Interviewer: The target is a nucleoside deoxyribosyltransferase from a viral metagenome.

Its sequence is: MLKVYVAGKISADTPAEMFANIRRGIALTVDIIRLGHAPYPTFTNFLWSLHEEIPNETFYSMDLAWLASADVMVVVPEGHDQSFGVHELEVPLCEELGIPVCMGIEDFKDWLHKYELLHEKKS

The starting nanobody is: QVQLQESGGGLVQAGGSLRLSCAASGTISENYNMGWYRQAPGKERELVAGILSDGKAFYADSVKSRFTISRDNAKNTVYLQMNSLKPEDTAVYYCAAHYEYGPGGDYWGQGTQVTVSS

Structure prediction before any mutation:
Amino acid sequence: MLKVYVAGKISADTPAEMFANIRRGIALTVDIIRLGHAPYPTFTNFLWSLHEEIPNETFYSMDLAWLASADVMVVVPEGHDQSFGVHELEVPLCEELGIPVCMGIEDFKDWLHKYELLHEKKS
Amino acid sequence: QVQLQESGGGLVQAGGSLRLSCAASGTISENYNMGWYRQAPGKERELVAGILSDGKAFYADSVKSRFTISRDNAKNTVYLQMNSLKPEDTAVYYCAAHYEYGPGGDYWGQGTQVTVSS
């Protein structure tokens, strides 16, 4: 069972767009669950912010601690180019630690297929 | 709620400098990432520079070394110093504030025109 870090854009100009971002994150997370793996969906950070305003820096520190132990990061494609966390923190950490980055569910499935073939040969 | 107002735009000759300001209402200091974006006629809006809540700055390749983003949390203000301006820098420049994980969401200013004549 792989540990899969799920990243993407949450914030948006309108509540409707924000909930659309969250729905995409939930959908990707459920897809990973159905594939038999363990997602860490950063989209749950929205829930903590409903209780009180938590600084972006605190969320980044928490999420990067989990990312550092992940096997792979999967990014929700829609809106990702507007996420400073993804591009300036999460992707650079993945490059530093050799953690694979997949863009969306189809890229993850392709990567997973190759990973499983490699591990079947070595087991 | 955050409201953003850009200022400092105008007409400048190529090679010149401008400093844009983005004044914010509310508390934007430690909780928000800030960005400057631009949109030229007929083009999509693009990120020019950003500054994380901890002060880490980053830039689009097209403006690297020429532009400097900074923030003054005491004044709730973000600045974009633009040096060595080129005609291709002509655009409407927008300030944005990003609270990435919360109901506050993204906030945008109304924009300020920058025109660089050759």

Designer: Every structure and every effect on binding here is a computational prediction, not a measurement.

Interviewer: Numbering straight along each chain, the first candidate changes the binder's Asn33 to His, in CDR1. Would that be worth keeping?

Designer: No, predicted binding declines. Neither the starting design nor this candidate settles into a reliable position on the target, so there are no trustworthy contacts to explain why. The starting design remains the current lead.

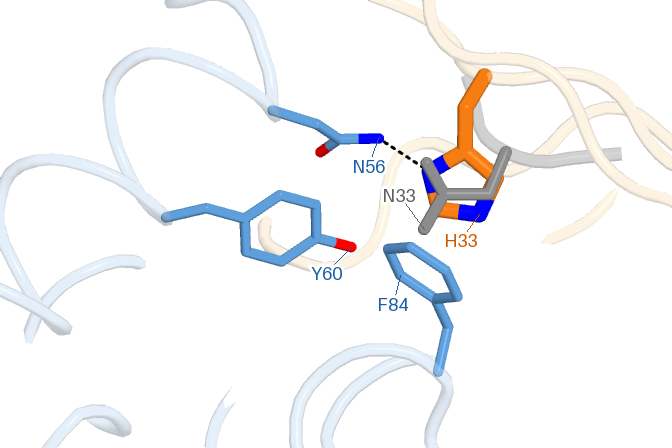
Asn33 to His, with the old side chain in gray, the new one in orange, and target residues Asn56, Tyr60 and Phe84 in blue. Dashes in these pictures mark polar contacts in a single prediction; the text counts only contacts that most of the models share.

Interviewer: How does Asn31 to Lys, also in CDR1, affect affinity?

Designer: Predicted affinity decreases. A short, neutral amide becomes a long, positively charged side chain, but the binder's placement is still too uncertain to say what either touches. Asn31 stays.

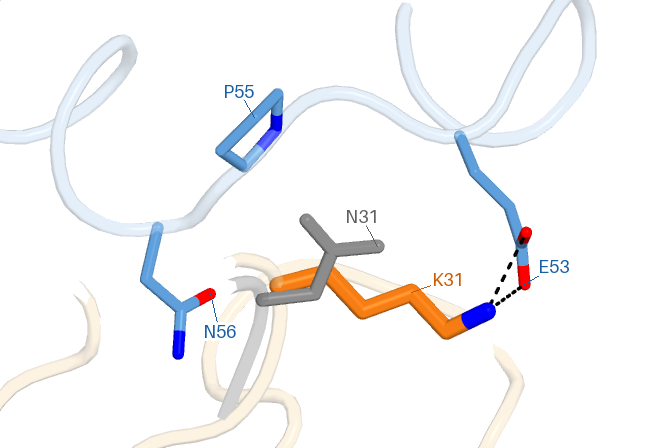
Asn31 to Lys, shown with target residues Glu53, Pro55 and Asn56.

Interviewer: Is Tyr99 to Arg, in CDR3, a gain or a loss?

Designer: Seemingly neither, as the prediction is about the same. The edit trades an aromatic ring for a flexible, charged group and is not carried forward. With neither design convincingly docked, the tie says little about what this position needs.

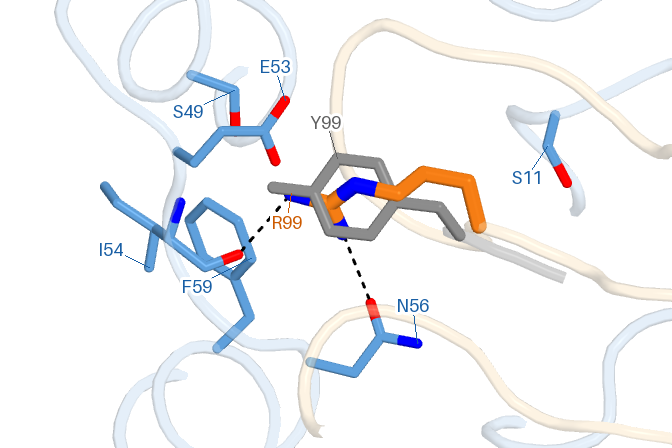
Tyr99 to Arg, with target residues including Ser49, Glu53 and Ile54.

Interviewer: Does pairing Phe58 to Arg in CDR2 with Gly105 to Gln in CDR3 cost us anything?

Designer: Yes, binding is expected to weaken, so both edits are dropped. One replaces a hydrophobic ring with a charge, and the other adds a side chain where there was none. Without a dependable complex or separate candidates, I cannot blame either one.

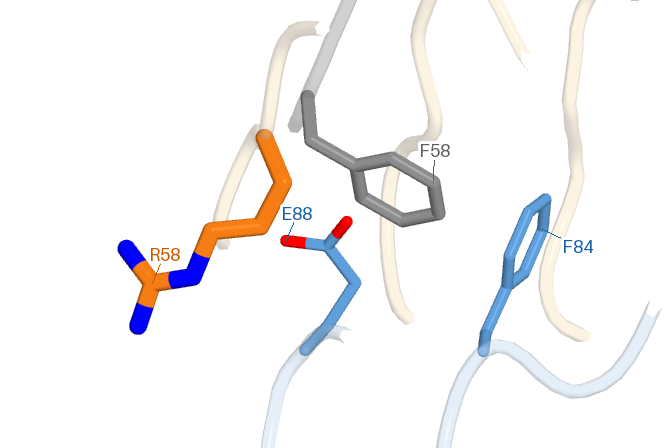
Phe58 to Arg, shown with target residues Phe84 and Glu88.

Interviewer: Would Asn33 to Phe be worth adopting?

Designer: No, modelled binding declines, and the docking stays unresolved. Both His and Phe fare worse than Asn here, which may mean that a ring is too bulky, though no reliable contacts confirm it.

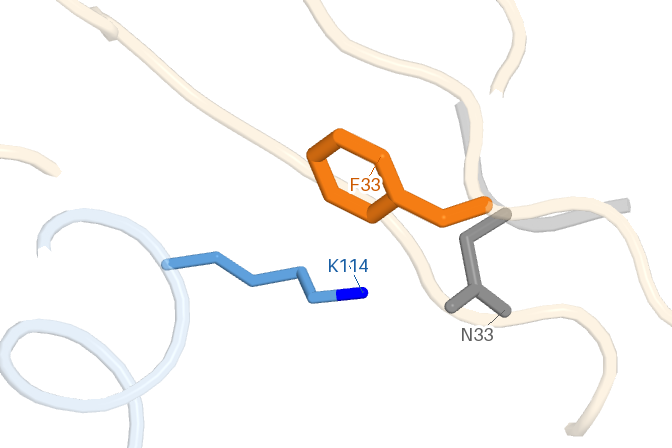
Asn33 to Phe, with the old binder laid onto the new pose and target residue Lys114 drawn.

Interviewer: Evaluate Asn31 to Arg together with Pro103 to Gln in CDR3.

Designer: Computed affinity decreases, and neither is kept. The pair puts a positive charge in CDR1 and removes a proline that may stiffen CDR3. Either could matter, and the binding geometry is too doubtful to separate them.

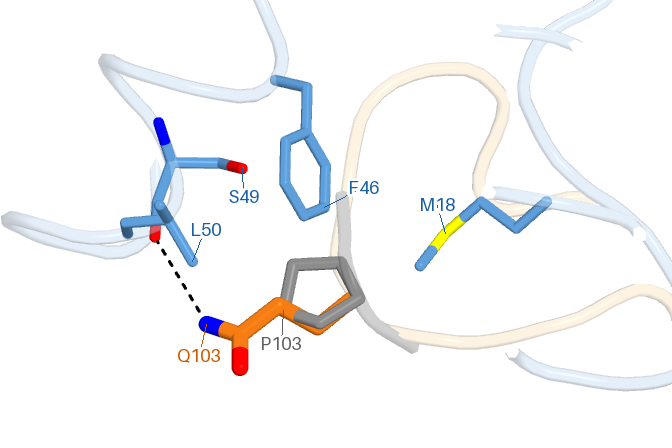
Pro103 to Gln, shown with target residues Met18, Phe46, Ser49 and Leu50.

Interviewer: In your view, is Asn31 to His a gain or a loss?

Designer: A predicted loss. Histidine offers hydrogen-bonding groups, as asparagine does, but on a larger ring. Again no credible arrangement emerges to explain the result, and the starting design is still the current lead.

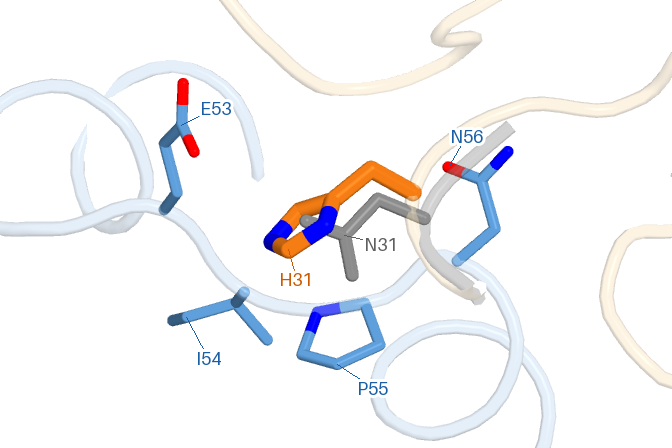
Asn31 to His, shown with target residues Glu53, Ile54, Pro55 and Asn56.

Interviewer: Does Asp54 to Ser, in CDR2, cost any binding?

Designer: No, it gains predicted binding, and the nanobody now takes up a credible position. Its Ser54 rests against the target's Glu57 and hydrogen-bonds to it through the serine's backbone. An aspartate there would bring two negative charges together, so relief of repulsion is a plausible reason, although the old residue's contacts are unknown. This candidate becomes the current lead.

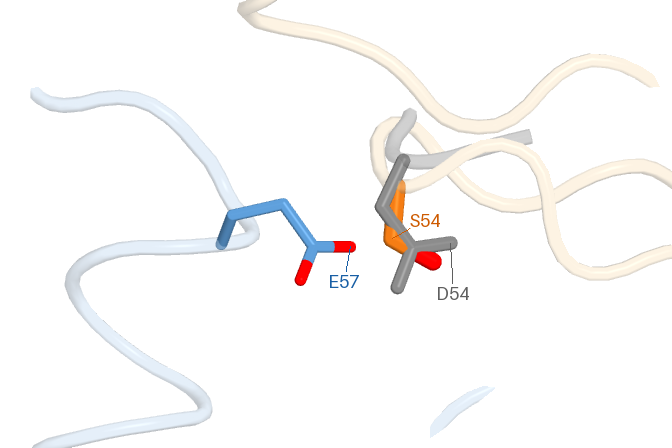
Asp54 to Ser, shown with target residue Glu57.

Interviewer: If we adopted Tyr32 to Phe in CDR1, would it be worth keeping?

Designer: Not especially, since predicted binding barely changes. Tyr32 only grazes the target's Glu53 and Asn56, and Phe, lacking the hydroxyl, just brushes Asn56. Elsewhere, the binder's Tyr99 loses its packing against target Ile54, and its Glu100 loses a hydrogen bond to the backbone of target Phe84. The hydroxyl seems to matter little overall, and Tyr32 stays.

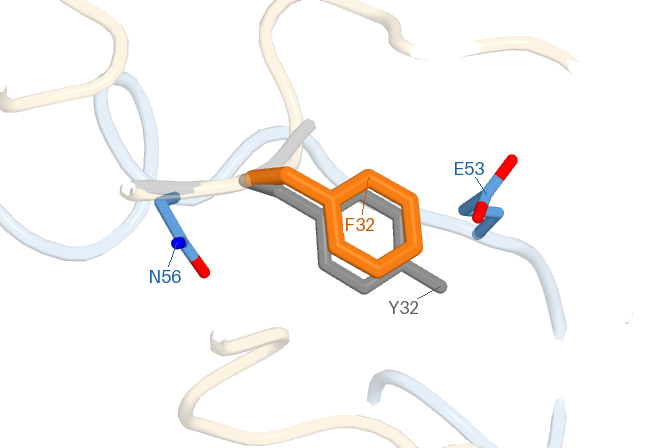
Tyr32 to Phe, shown with target residues Glu53 and Asn56.

Interviewer: What does Glu100 to Gln, in CDR3, do to affinity?

Designer: Predicted affinity falls sharply. In the current lead, Glu100 uses its backbone to hydrogen-bond with the target's Ser11 and Asn56, while its side chain bonds to target Tyr60 and the backbone of Phe84 and Gly85. With Gln, the binder no longer has a reliable placement.

The two side chains are nearly the same size, so the carboxylate is probably what counts. Both of its oxygens can accept hydrogen bonds from backbone NH groups, whereas Gln swaps one for a donor and loses the charge. Glu100 stays.

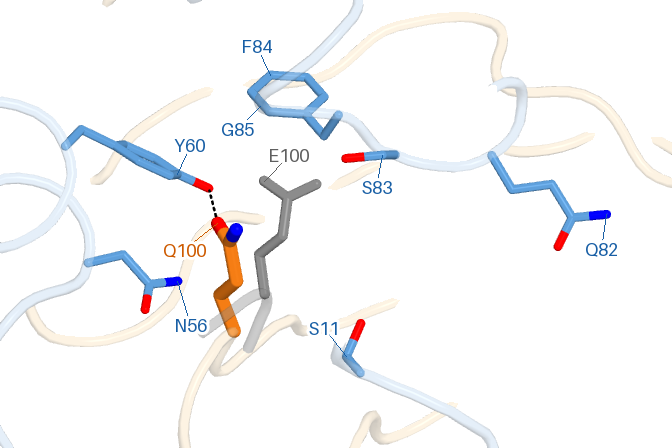
Glu100 to Gln, with target residues including Ser11, Asn56, Tyr60, Phe84 and Gly85.

Interviewer: Is Lys56 to Arg, in the binder's CDR2, a gain or a loss?

Designer: The prediction is a wash. Lys hydrogen-bonds to the backbone of the target's Glu88, and Arg keeps that bond while adding a salt bridge to the same residue. Pairing charges means partly stripping them of water, which may cancel the benefit. The current lead is unchanged.

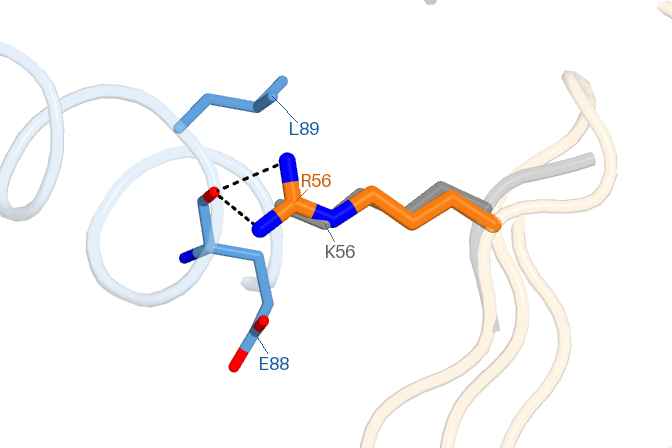
Lys56 to Arg, shown with target residues Glu88 and Leu89.

Interviewer: Is there a cost to changing Asn33 to Asp?

Designer: No, modelled binding improves. Asn33 hydrogen-bonds to the target's Asn56 and Tyr60 and lies against Phe84. Asp keeps all of that and also packs against Asn56 and Tyr60. Unlike the rings tried earlier, it preserves the small shape, and its charge may strengthen the hydrogen bonds.

Other contacts shift too. The binder's Glu100 gains a salt bridge to target Lys9 and a bond to the Ile10 backbone, while giving up its bond to Tyr60. The binder's Ser53 moves its hydrogen bond from the side chain of target Glu57 to the backbone, and Ser54 loses its own bond to that residue. The benefit may therefore be spread out. Asp33 joins the current lead.

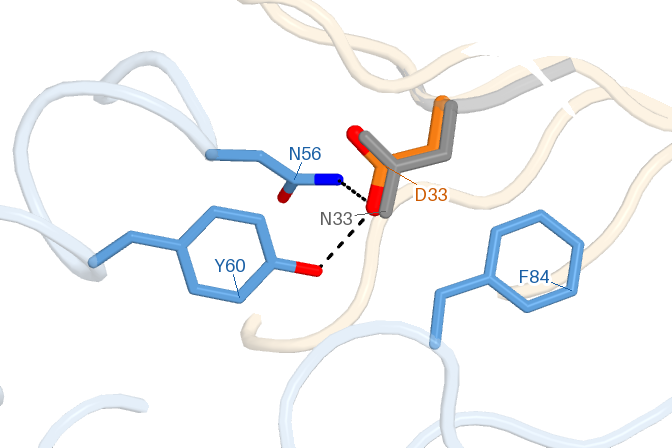
Asn33 to Asp, shown with target residues Asn56, Tyr60 and Phe84.

Interviewer: Would Asn31 to Ile combined with Lys56 to Arg be worth keeping?

Designer: Yes, binding is predicted to improve, and both are carried forward. Ile31 gives up asparagine's hydrogen bond and packing with target Glu53, but still lies against Pro55 and keeps the backbone bond with target Asn56. The binder's Arg56 again adds a salt bridge to target Glu88.

Nearby, the binder's Glu30 gains backbone-to-backbone bonds with target Asn56 and Glu57, and Ser53 regains its bond to the Glu57 side chain, although Asp33 loses its hold on Asn56. A branched hydrophobic residue may suit the Pro55 ring better than the polar ones tried at position 31. Arg56 alone made no clear difference earlier, which points toward Ile31, but that was in a different lead and Ile31 is not tested alone.

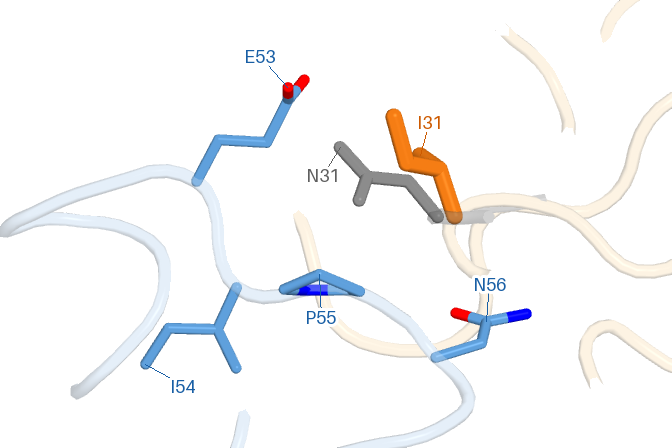
Asn31 to Ile, shown with target residues Glu53, Ile54, Pro55 and Asn56.

Interviewer: Evaluate the effect of Gly104 to Leu, in CDR3.

Designer: Computed affinity increases. Glycine makes only glancing contact with the target's Met18, whereas leucine reaches Thr14 and Pro15 and settles against them. Covering that proline ring and the neighbouring threonine with a nonpolar side chain is a likely source of the gain.

The binder also gains packing from Ile31 to target Glu53 and from Tyr99 to target Ser49, and Asp33 recovers its hydrogen bond to target Asn56. In exchange, the binder's Arg45 loses a salt bridge to target Asp13, and Glu100 loses its links to Lys9 and Ile10. This is now the current lead.

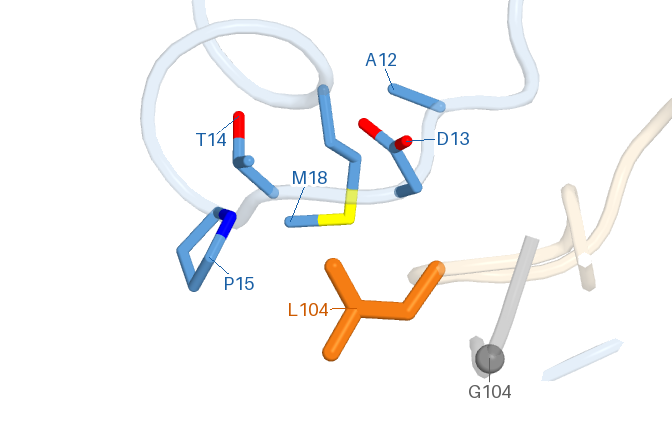
Gly104 to Leu, with target residues including Thr14, Pro15 and Met18.

Interviewer: Is the neighbouring edit, Gly105 to Leu, a gain or a loss?

Designer: A large predicted loss. Gly105 makes a backbone-to-backbone hydrogen bond with the target's Ala12. Leu105 loses that bond and moves onto Thr14 and Pro15, while Leu104 loses contact with Thr14. Packing also disappears between the binder's Leu52 and target Glu88, and between Glu100 and target Tyr60.

New contacts from Pro103 to target Ser49 and Leu50, and a salt bridge from Glu100 to Lys9, do not compensate. My inference is that glycine lets the loop lie close to the target's backbone, and a bulky side chain forces it to rearrange. Gly105 stays.

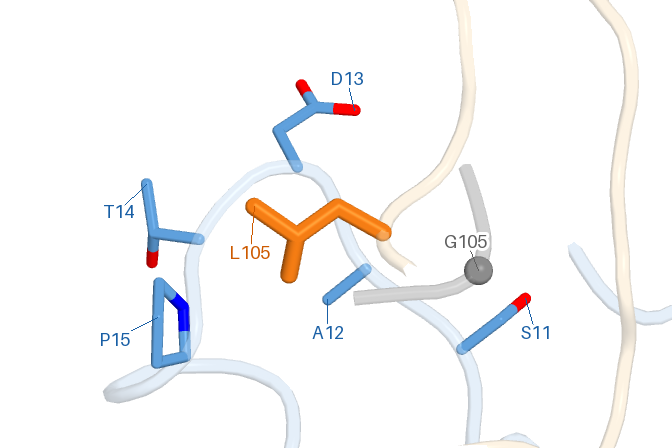
Gly105 to Leu, with target residues including Ala12, Thr14 and Pro15.

Interviewer: Does Asp106 to Asn, in CDR3, cost us anything?

Designer: Yes, binding is expected to weaken. Asp106 forms a salt bridge with the target's Lys9, hydrogen-bonds to Ser11 and fits along Ser11, Ala12 and Asp13. Asn keeps the backbone bond and packing with Ala12 and adds a hydrogen bond to Asp13, but loses Lys9 and Ser11.

Salt bridges return from the binder's Arg45 to target Asp13 and from Glu100 to Lys9, while the binder's Glu30, Leu52 and Ser53 shed contacts. The negative charge appears to be useful at this particular spot, so Asp106 stays.

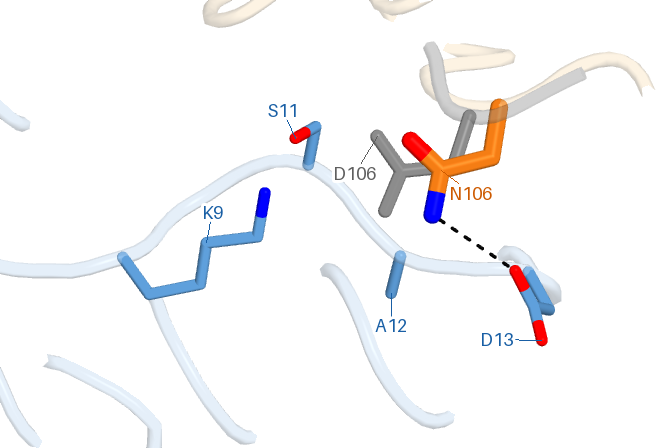
Asp106 to Asn, shown with target residues Lys9, Ser11, Ala12 and Asp13.

Interviewer: If Tyr99 to Asn were adopted, would it be worth keeping?

Designer: No, predicted binding declines steeply. Tyr99 nestles against the target's Ser49, Glu53 and Ile54 and hydrogen-bonds to the Ile54 backbone. Asn only skims the surface, probably because it is too short to fill that space or reach the same backbone.

The binder's Glu100 also trades its contacts with target Tyr60 and Ser83 for Lys9 and Ile10, and Arg56 replaces Leu52 in packing against target Glu88. The earlier tie with Arg at position 99 came in a design with no settled interface, which may have had little to lose. Tyr99 stays.

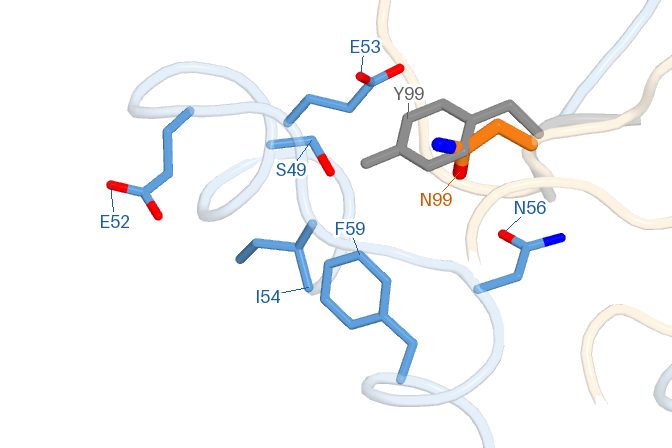
Tyr99 to Asn, with target residues including Ser49, Glu53 and Ile54.

Interviewer: Which design comes out best overall?

Designer: The one carrying Asn31 to Ile, Asn33 to Asp, Asp54 to Ser, Lys56 to Arg and Gly104 to Leu. It is predicted to bind far better than the start, with moderate confidence in the modelled interface.

Its sequence is: QVQLQESGGGLVQAGGSLRLSCAASGTISEIYDMGWYRQAPGKERELVAGILSSGRAFYADSVKSRFTISRDNAKNTVYLQMNSLKPEDTAVYYCAAHYEYGPLGDYWGQGTQVTVSS

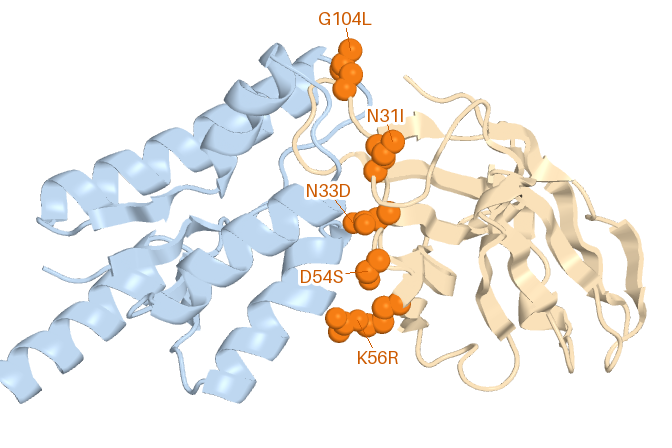
The whole final complex, with the target in pale blue, the binder in pale orange, and side chains that differ from the start as orange spheres.

Interviewer: What does this target want from a binder?

Designer: The predictions favor an interface built largely on CDR3. That means a large aromatic at 99 against target Ser49, Glu53 and Ile54, a carboxylate at 100 near target Ser83 and Phe84, and another at 106 facing target Lys9. They favor leucine at 104 over target Thr14 and Pro15, with glycine at 105 preserving the backbone pairing. The binder's Tyr101 also contacts target Ile10, Asn45, Phe59, Tyr60 and Asp63, though no edit tests it.

In CDR1, they favor a small hydrogen-bond acceptor, Asp, at 33 and, less certainly, Ile at 31 against target Pro55. In CDR2, they prefer neutral Ser to Asp at 54, while Arg56 has no demonstrated benefit of its own. The target's Phe84 is surrounded by the binder's Asp33, Tyr37, Leu47, Leu52, Phe58 and His98, a mostly untested cluster that looks worth preserving.

The predictions argue against rings at 33, Lys or His at 31, a short amide at 99, bulk at 105, and amides in place of the acids at 100 and 106. Charge is best judged position by position, since removing an acid helps modelled binding at 54, adding one helps at 33, and an extra salt bridge alone need not help at all.